# Nanobody design against a SpoIIAA-like protein from Ohtaekwangia

Target, the SpoIIAA-like protein (possibly one domain of it): MIDFIRDYVKIIHNAQAACLEVTFKGFVSYDELVEAVEYEIKLIQHYKLKKCLINLRDMRVYPEGGEEYIKAVWFPGVIKSGIRATAFIVPDDLFGKMSMQEAHSYTLESEVMNYDHFNDQDTAMKWLESVTMAMSSSI

Starting nanobody, numbered sequentially along the chain: QVQLVESGGGLVQAGGSLRLSCAASGFTLSDASSYWYRQAPGKEREWVAAIIRLVDLIEYADSVKGRFTISRDNAKNTVYLQMNSLKPEDTAVYYCYVIGDDKYWGQGTQVTVSA

Modelled complex:
């Protein structure tokens, strides 16, 4: 499977960390958000991934209606594809940060995925490793 | 050549029903995800319903949940939107959108719901 590289997003399979890495940049239209989410699910299923790293630091805000789409389609879609841990790297500005936290206020009717928000990639990756190791230790 | 042709729109009174169809040619719908979008005058296009192929997920926007049903007939290569209990705020041009390896939009069909 090929990495997905566009002006608005990079979707990369990190084989060493066994995770999907997604980096959004700038303004993302609704159609672009849908395109990216569809490709994420495709890669997750192809490589049987359990972990995502989603970098939203340089993304302004979700497009109008995008928060609803993330809650309704992205969360259940990636969970159904096998994802069990997701780290979000959030924008620095207050408005962007609040927008991302609202979009990621998913109701835990499906308690199969751990997710949290971080300021930088190093902290996010360490958390993803720690969650995976804790799951392995809990036989 | 890939084509998506929507049909089934029209004028209907509030509380009524319509069934929209999106017939695909030159492309197999079961190989892709199918979406219904709508656009009201002066507003941005918004998602209404989706069939996500790779995970067999069917989902709806909150504004239509319980009233609208998306379905697909693979033998007819057609995706449907059954719209029940229609409200004036459902008035819009409805678009079929299909995405797999490539992405395609239909031309749209007008739905008008009168009070």
């Amino acid at each position: 499977m090929i990495d997905f590289i566009r002006d608005y997003v990079k979707i990369i399979h990190n084989a060493q960390a066994a995770c999907l890495e997604v980096t959004f940049k700038g303004f993302v239209s609704y159609d672009e958000l849908v395109e990216a989410v569809e490709y994420e699910i495709k890669l997750i299923q192809h490589y049987k991934l359990k972990k995502c790293l989603i970098n939203l630091r340089d993304m302004r805000v979700y497009p109008e209606g995008g928060e609803e789409y993330i809650k309704a389609v992205w969360f259940p879609g990636v969970i159904k594809s096998g994802i069990r841990a997701t780290a979000f790297i959030v924008p620095d500005d207050l408005f962007g940060k609040m927008s991302m936290q609202e979009a990621h206020s998913y109701t835990l009717e499906s308690e199969v995925m751990n997710y949290d928000h971080f300021n930088d990639q190093d902290t996010a990756m360490k958390w993803l490793e720690s969650v995976t190791m804790a799951m392995s230790s809990s036989i | 050549q890939v084509q998506l042709v929507e049909s089934g729109g029209g004028l209907v009174q509030a509380g009524g029903s319509l069934r929209l169809s999106c017939a695909a040619s030159g492309f197999t719908l079961s190989d892709a995800s199918s979406y219904w979008y709508r656009q009201a005058p002066g507003k941005e296009r918004e998602w209404v319903a989706a069939i996500i192929r790779l995970v067999d997920l069917i989902e709806y926007a909150d504004s239509v949940k319980g009233r609208f049903t998306i379905s697909r007939d693979n033998a007819k290569n057609t995706v449907y939107l059954q719209m029940n209990s229609l409200k004036p705020e459902d008035t819009a041009v409805y678009y079929c959108y299909v995405i797999g390896d490539d992405k395609y939009w239909g031309q749209g069909t007008q739905v008008t719901v009168s009070a």

All structures and outcomes here were computed, so statements about binding describe predicted interface quality and rest on no experiment.

## Candidate 1

Ser33Asn/Ile99Phe ranked far worse than the starting design, which remained the reference. Binder Ser33 in CDR1 had hydrogen-bonded to target Glu38, while Ile99 in CDR3 lay against target Glu35 and Glu38. The variant could not be placed reliably. Either larger side chain may have crowded the area around Glu38.

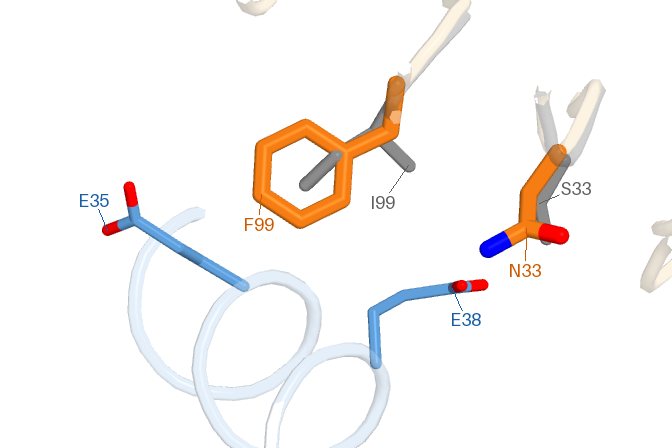
Ser33Asn/Ile99Phe overlaid on the reference pose near target Glu35 and Glu38, with old side chains gray, new ones orange and target residues blue. Dashes in these pictures mark polar contacts in a single prediction; some don't hold up in repeat predictions, and the text doesn't count them.

## Candidate 2

Leu54Phe came out behind in the prediction and was dropped. In CDR2, Leu54 had touched target Ile41 and Lys42, with a backbone hydrogen bond to Gln45. Phenylalanine kept these and also leaned on Gln45. However, binder Arg53 now sat near the similarly charged target Lys42, and binder Lys103 lost its packing with target Glu35, which may have outweighed the added contact.

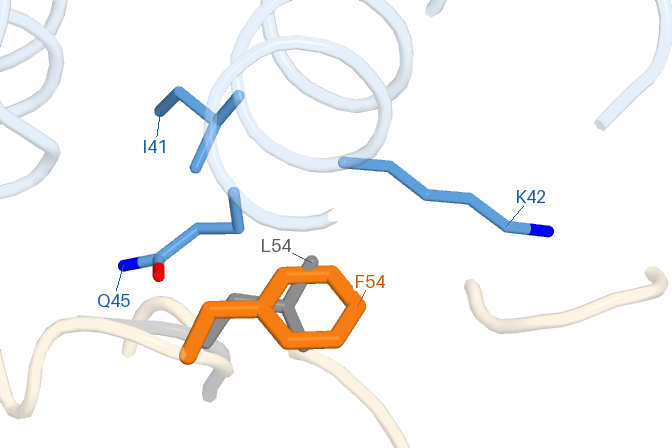
Leu54Phe beside target Ile41, Lys42 and Gln45.

## Candidate 3

With Tyr35Glu, predicted affinity fell sharply, and the reference stood. This CDR1 tyrosine had nestled among target Val34, Glu38 and Tyr69, hydrogen-bonding to Glu38 and Tyr69. Glutamate gave no dependable complex, plausibly because it removed the ring and brought a negative charge toward Glu38.

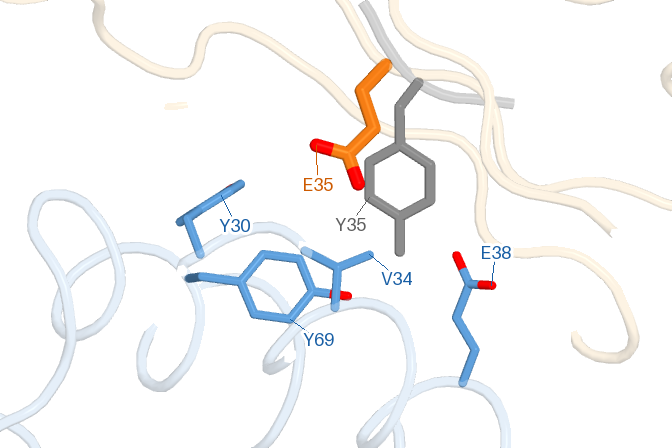
Tyr35Glu among target Tyr30, Val34, Glu38 and Tyr69.

## Candidate 4

Arg53Lys/Gly100Asn ranked about level with the reference and was not adopted. Neither arginine nor lysine at CDR2 position 53 engaged the target consistently. In CDR3, Asn100 just grazed target Lys42, where glycine had made no lasting contact. So small a change at the interface fitted the neutral result.

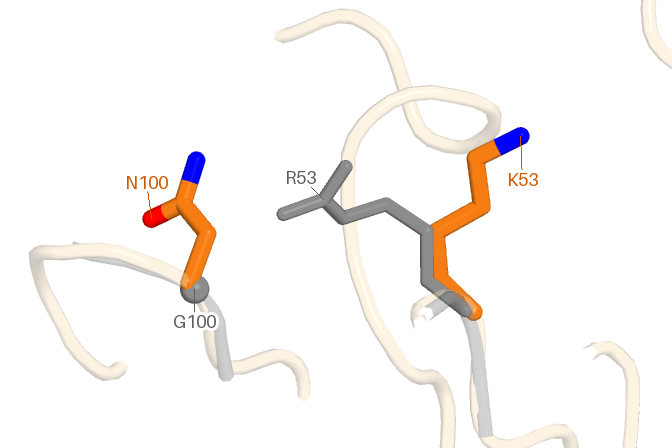
Arg53Lys/Gly100Asn, with no target residue near enough to draw.

## Candidate 5

Thr28Ser/Ala32Tyr ranked better and became the reference. Neither CDR1 position held a persistent contact with the target before or after. Elsewhere, binder Leu57 gained contact with target Lys80, and binder Lys103 lost its packing with target Glu35. These shifts did not clearly explain the gain, although an indirect effect on loop shape was possible.

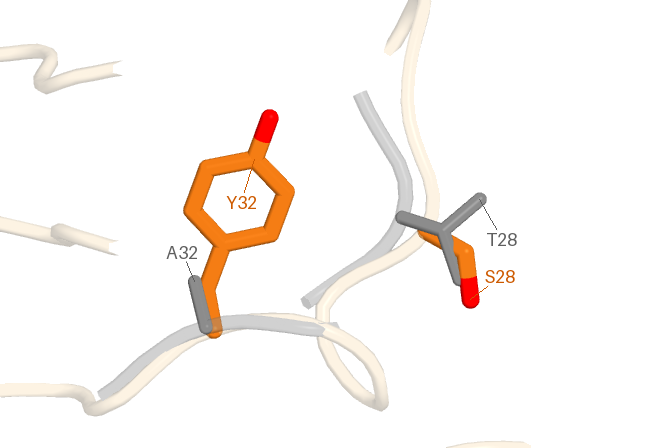
Thr28Ser/Ala32Tyr, with no target residue within drawing range.

## Candidate 6

Ser28Thr/Arg53Tyr/Gly100Asn came out ahead in the prediction and was carried forward, along with the inherited Tyr32. The restored Thr28 stayed clear of the target. Tyr53 brushed target Lys42, and Asn100 hydrogen-bonded to that lysine, which Gly100 had only skimmed in the reference.

Removing a positive charge near Lys42 and offering it a polar partner could both have helped. Asn100 had brought no net gain alongside Lys53 in candidate 4, so its value may have depended on the surrounding residues.

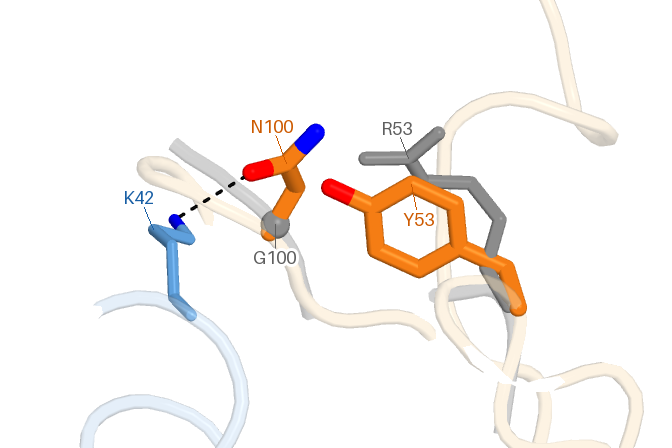
Arg53Tyr/Gly100Asn around target Lys42.

## Candidate 7

Ser33Gly/Tyr35Lys was far less likely to bind, by the model, and was discarded. It removed the binder hydroxyls that had bonded to target Glu38, along with the ring lying against target Val34 and Tyr69. No trustworthy arrangement emerged. Lysine could in principle pair with Glu38, but charge apparently did not make up for the lost shape and hydrogen bonds.

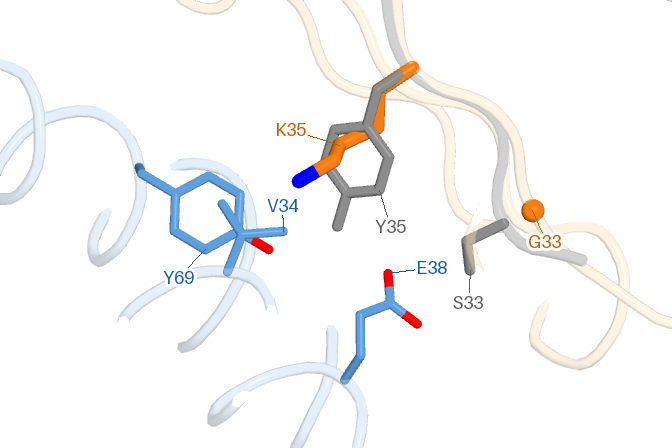
Ser33Gly/Tyr35Lys superimposed on the reference pose by target Val34, Glu38 and Tyr69.

## Candidate 8

Predicted affinity rose with Leu54Pro, making this the new reference. Proline rested against target Lys42 and Gln45, giving up leucine's contact with Ile41 and the backbone hydrogen bond to Gln45. Binder Tyr53 now settled against Lys42. Meanwhile, binder Trp47 in the framework lost contact with target Tyr30 and Tyr69, and binder Asp56 lost its backbone hydrogen bond to target Lys80.

Proline has no backbone NH to donate and restricts the chain's flexibility. It may have held CDR2 in a shape that presented Tyr53 well enough to outweigh these losses.

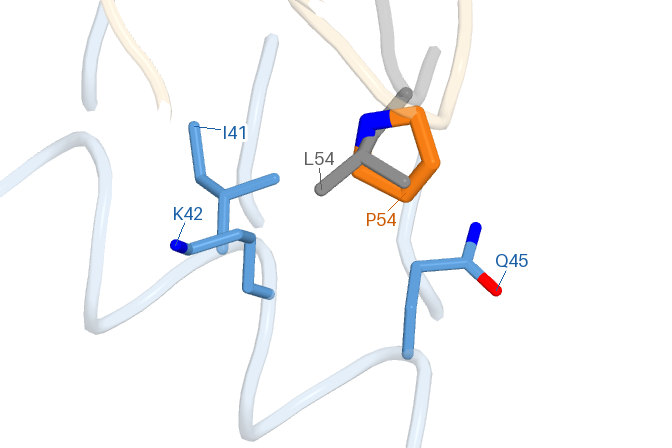
Leu54Pro next to target Ile41, Lys42 and Gln45.

## Candidate 9

Pro54Leu/Asn100Ser/Asp101Glu fell far behind in the prediction and was not kept. Leu54 recovered its earlier contacts, as did binder Trp47, and binder Asp62 gained packing with target Glu68, but Tyr53 no longer rested on target Lys42. Ser100 bonded to Lys42 through the backbone, and Glu101 preserved the salt bridge that Asp101 had made with it.

Undoing the proline probably accounted for part of the drop. The CDR3 replacements may have added to it by altering the geometry around Lys42.

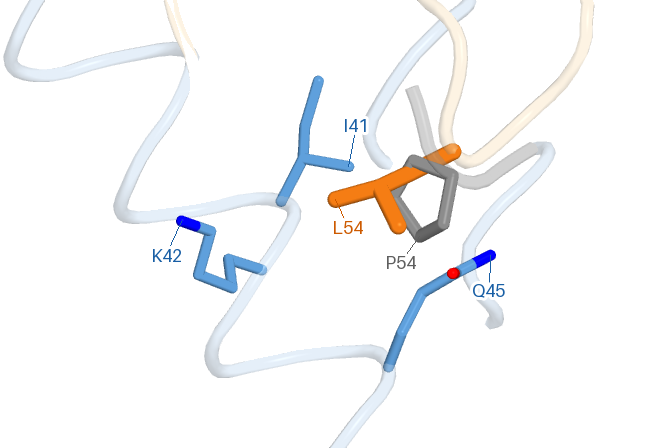
Pro54Leu facing target Ile41, Lys42 and Gln45.

## Candidate 10

Ser33Arg/Glu59Val/Asp101Tyr ranked far worse, leaving the reference unchanged. Binder Ser33 had bonded to target Glu38, Glu59 in CDR2 had lain against target Ala72 and Pro76, and Asp101 had paired with target Lys42. The variant had no well-defined position on the target. Bulk at position 33, a shorter side chain at 59 and the lost charge at 101 were all possible causes.

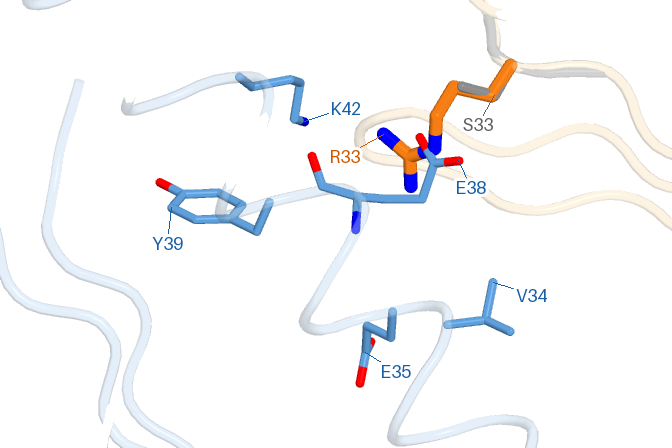
Ser33Arg laid over the reference pose near target Val34, Glu35, Glu38, Tyr39 and Lys42.

## Candidate 11

Tyr32Ala/Pro54Leu lowered predicted affinity greatly, so Tyr32 and Pro54 stayed. Leu54 again met target Ile41, Lys42 and Gln45, and binder Trp47 and Asp56 regained their former contacts. However, target Lys42 lost both the packing of Tyr53 and the hydrogen bond from Asn100, and binder Leu57 came away from target Lys80.

Position 32 had no stable target contact in either form. The fall exceeded the earlier gain from proline, hinting that Tyr32 supported the interface indirectly.

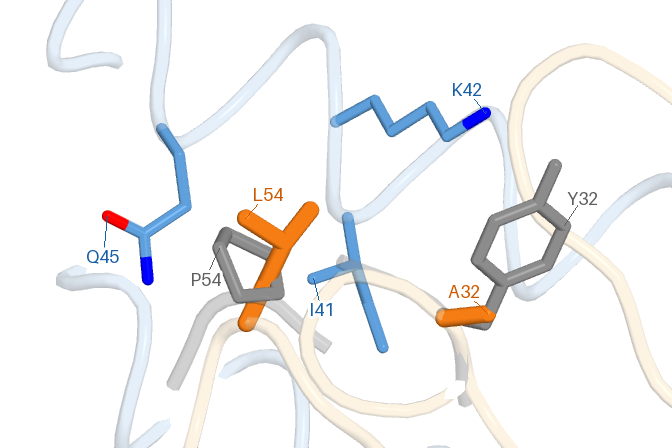
Tyr32Ala/Pro54Leu with target Ile41, Lys42 and Gln45.

## Candidate 12

Ser33Asn on its own came out far behind in the prediction and was rejected. Serine had hydrogen-bonded to target Glu38, whereas the asparagine variant could not be seated with any certainty. Asparagine can also donate hydrogen bonds, so the site probably required serine's small size or exact reach. This replacement could have been enough to explain candidate 1, leaving the effect of Phe99 unknown.

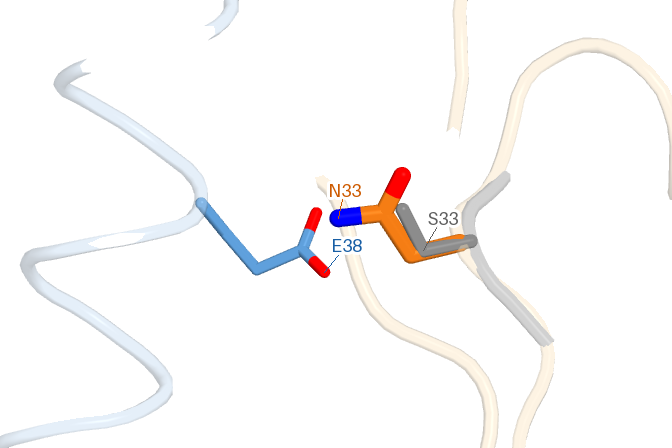
Ser33Asn overlaid on the reference pose beside target Glu38.

## Candidate 13

By the model, Ser33Arg/Leu57Gly was much less likely to bind, and the reference held. Arginine displaced the serine that bonded to target Glu38, and glycine removed a CDR2 side chain that had covered target Pro76 and Lys80. No reliable complex was predicted. Arginine may have been too large despite its complementary charge, but its effect could not be separated from the loss of leucine.

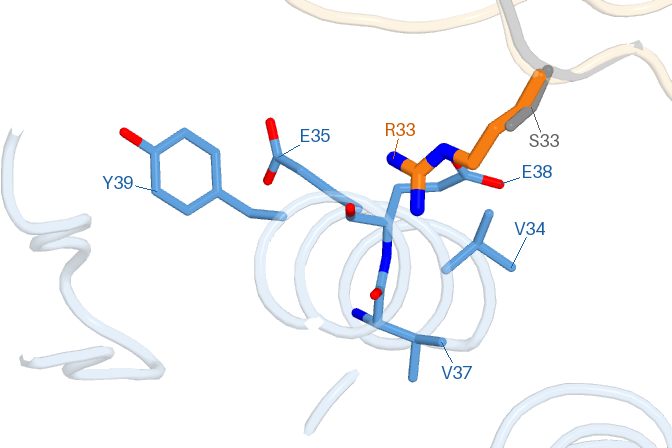
Ser33Arg placed on the reference pose among target Val34, Glu35, Val37, Glu38 and Tyr39.

## Candidate 14

Ile52Leu/Asp101Glu/Lys103Thr ranked far below the reference and was set aside. Binder Ile52 in CDR2 had touched target Val73. In CDR3, Asp101 had formed a salt bridge with target Lys42, while Lys103 both lay along target Glu35 and paired with its charge. The variant's placement was uncertain. Threonine could not supply the Glu35 salt bridge, a plausible cost, though the more conservative replacements might also have spoiled the fit.

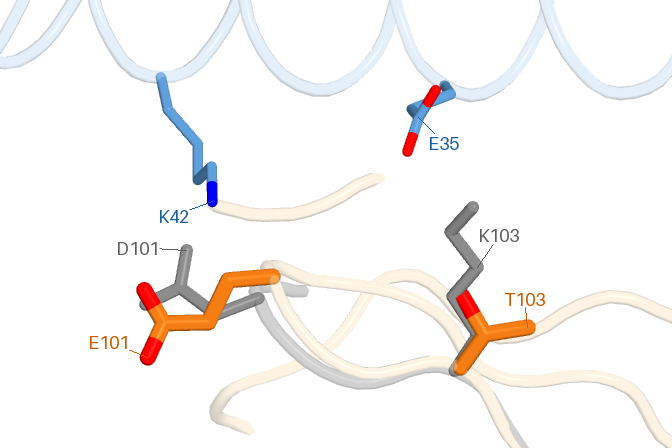
Asp101Glu/Lys103Thr superimposed on the reference pose with target Glu35 and Lys42.

## Candidate 15

Predicted affinity dropped steeply with Tyr97Arg, and tyrosine was retained. This CDR3 residue had made only glancing contact with target Val34, yet the variant had no convincing bound arrangement. That contact did not explain so large an effect. The ring may have supported neighboring binder side chains, or a charge may have been unwelcome beside the nonpolar valine.

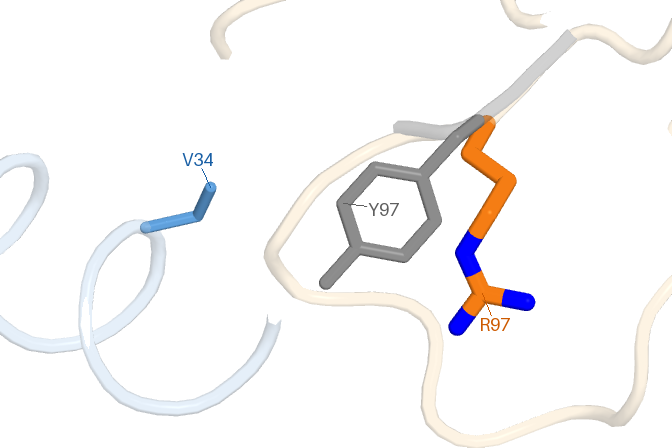
Tyr97Arg laid over the reference pose near target Val34.

## Candidate 16

Tyr35Trp/Asp101Arg ranked much worse and was not taken forward. Tryptophan put a larger ring with no hydroxyl where Tyr35 had bonded to target Glu38 and Tyr69. Arginine put a positive charge where Asp101 had paired with target Lys42. The complex could not be modelled with confidence, and either crowding or repulsion could have been responsible.

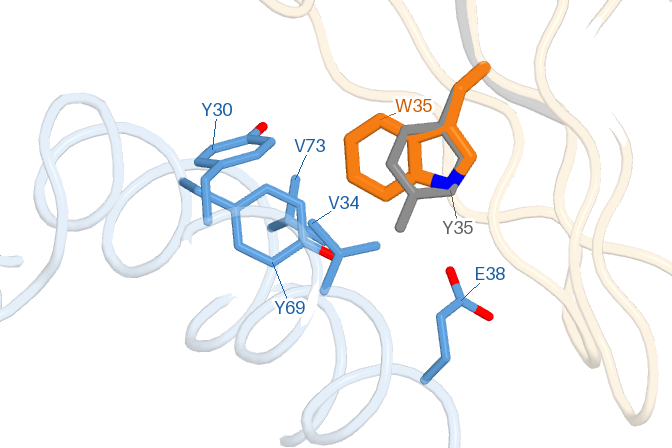
Tyr35Trp overlaid on the reference pose among target Tyr30, Val34, Glu38, Tyr69 and Val73.

## Candidate 17

Tyr35Phe/Asp101Glu finished far behind the reference in the prediction and was dropped. Phenylalanine kept the ring of Tyr35 but lacked the hydroxyl for bonding to target Glu38 and Tyr69, and no dependable placement was found. Glu101 had still bridged to target Lys42 in candidate 9, which pointed to the missing hydroxyl as the likelier cause. That candidate had also ranked poorly, however, so glutamate may have contributed.

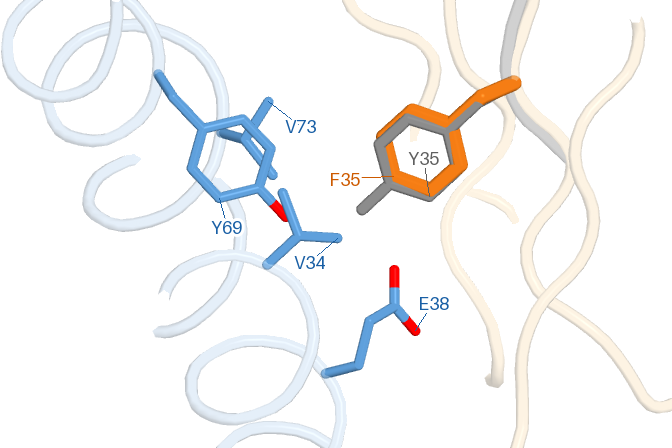
Tyr35Phe placed on the reference pose by target Val34, Glu38, Tyr69 and Val73.

## The best design

Candidate 8 was the best overall and ranked far better than the starting nanobody. It carried Ala32Tyr/Arg53Tyr/Leu54Pro/Gly100Asn, position 28 having returned to threonine, and its interface was predicted with confidence.

Final sequence: QVQLVESGGGLVQAGGSLRLSCAASGFTLSDYSSYWYRQAPGKEREWVAAIIYPVDLIEYADSVKGRFTISRDNAKNTVYLQMNSLKPEDTAVYYCYVINDDKYWGQGTQVTVSA

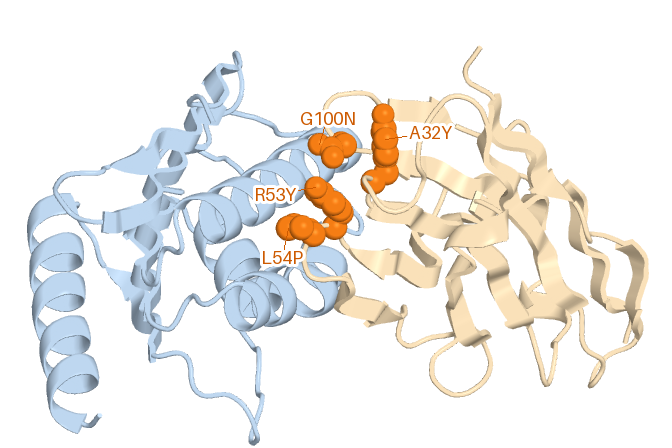
The whole final complex, with the target pale blue, the binder pale orange and the side chains of Ala32Tyr/Arg53Tyr/Leu54Pro/Gly100Asn as orange spheres.

## What the predictions favored

At target Glu38, the predictions favored a small hydroxyl side chain at binder position 33 and a tyrosine at 35, which also reached target Val34 and Tyr69. Binder Ile99 supplied nonpolar contact nearby, and Lys103 supplied a positive charge for target Glu35.

Around target Lys42, the preferred binder combination was an uncharged aromatic Tyr53, a hydrogen-bonding Asn100 and an acidic Asp101. Proline at 54 was the only improvement isolated by a single replacement, and it showed that a design could shed contacts and still rank better. Tyr32 appeared worth keeping despite having no direct hold on the target.

The remaining surface was largely covered by aromatic and aliphatic binder side chains: Tyr37 on target Tyr30, Trp47 and Ile52 around target Val73, and Val55 and Leu57 around target Lys80, with Glu59 against target Ala72 and Pro76. None was varied alone, so their individual requirements remained uncertain.

The predictions argued against replacing binder Ser33 or Tyr35, since every candidate that did so ranked far worse, even with a similar side chain or a charge complementary to Glu38. They also disfavored arginine at 97 and phenylalanine at 54. Replacements of Asp101 or Lys103 were likewise best avoided, although that evidence came only from combinations.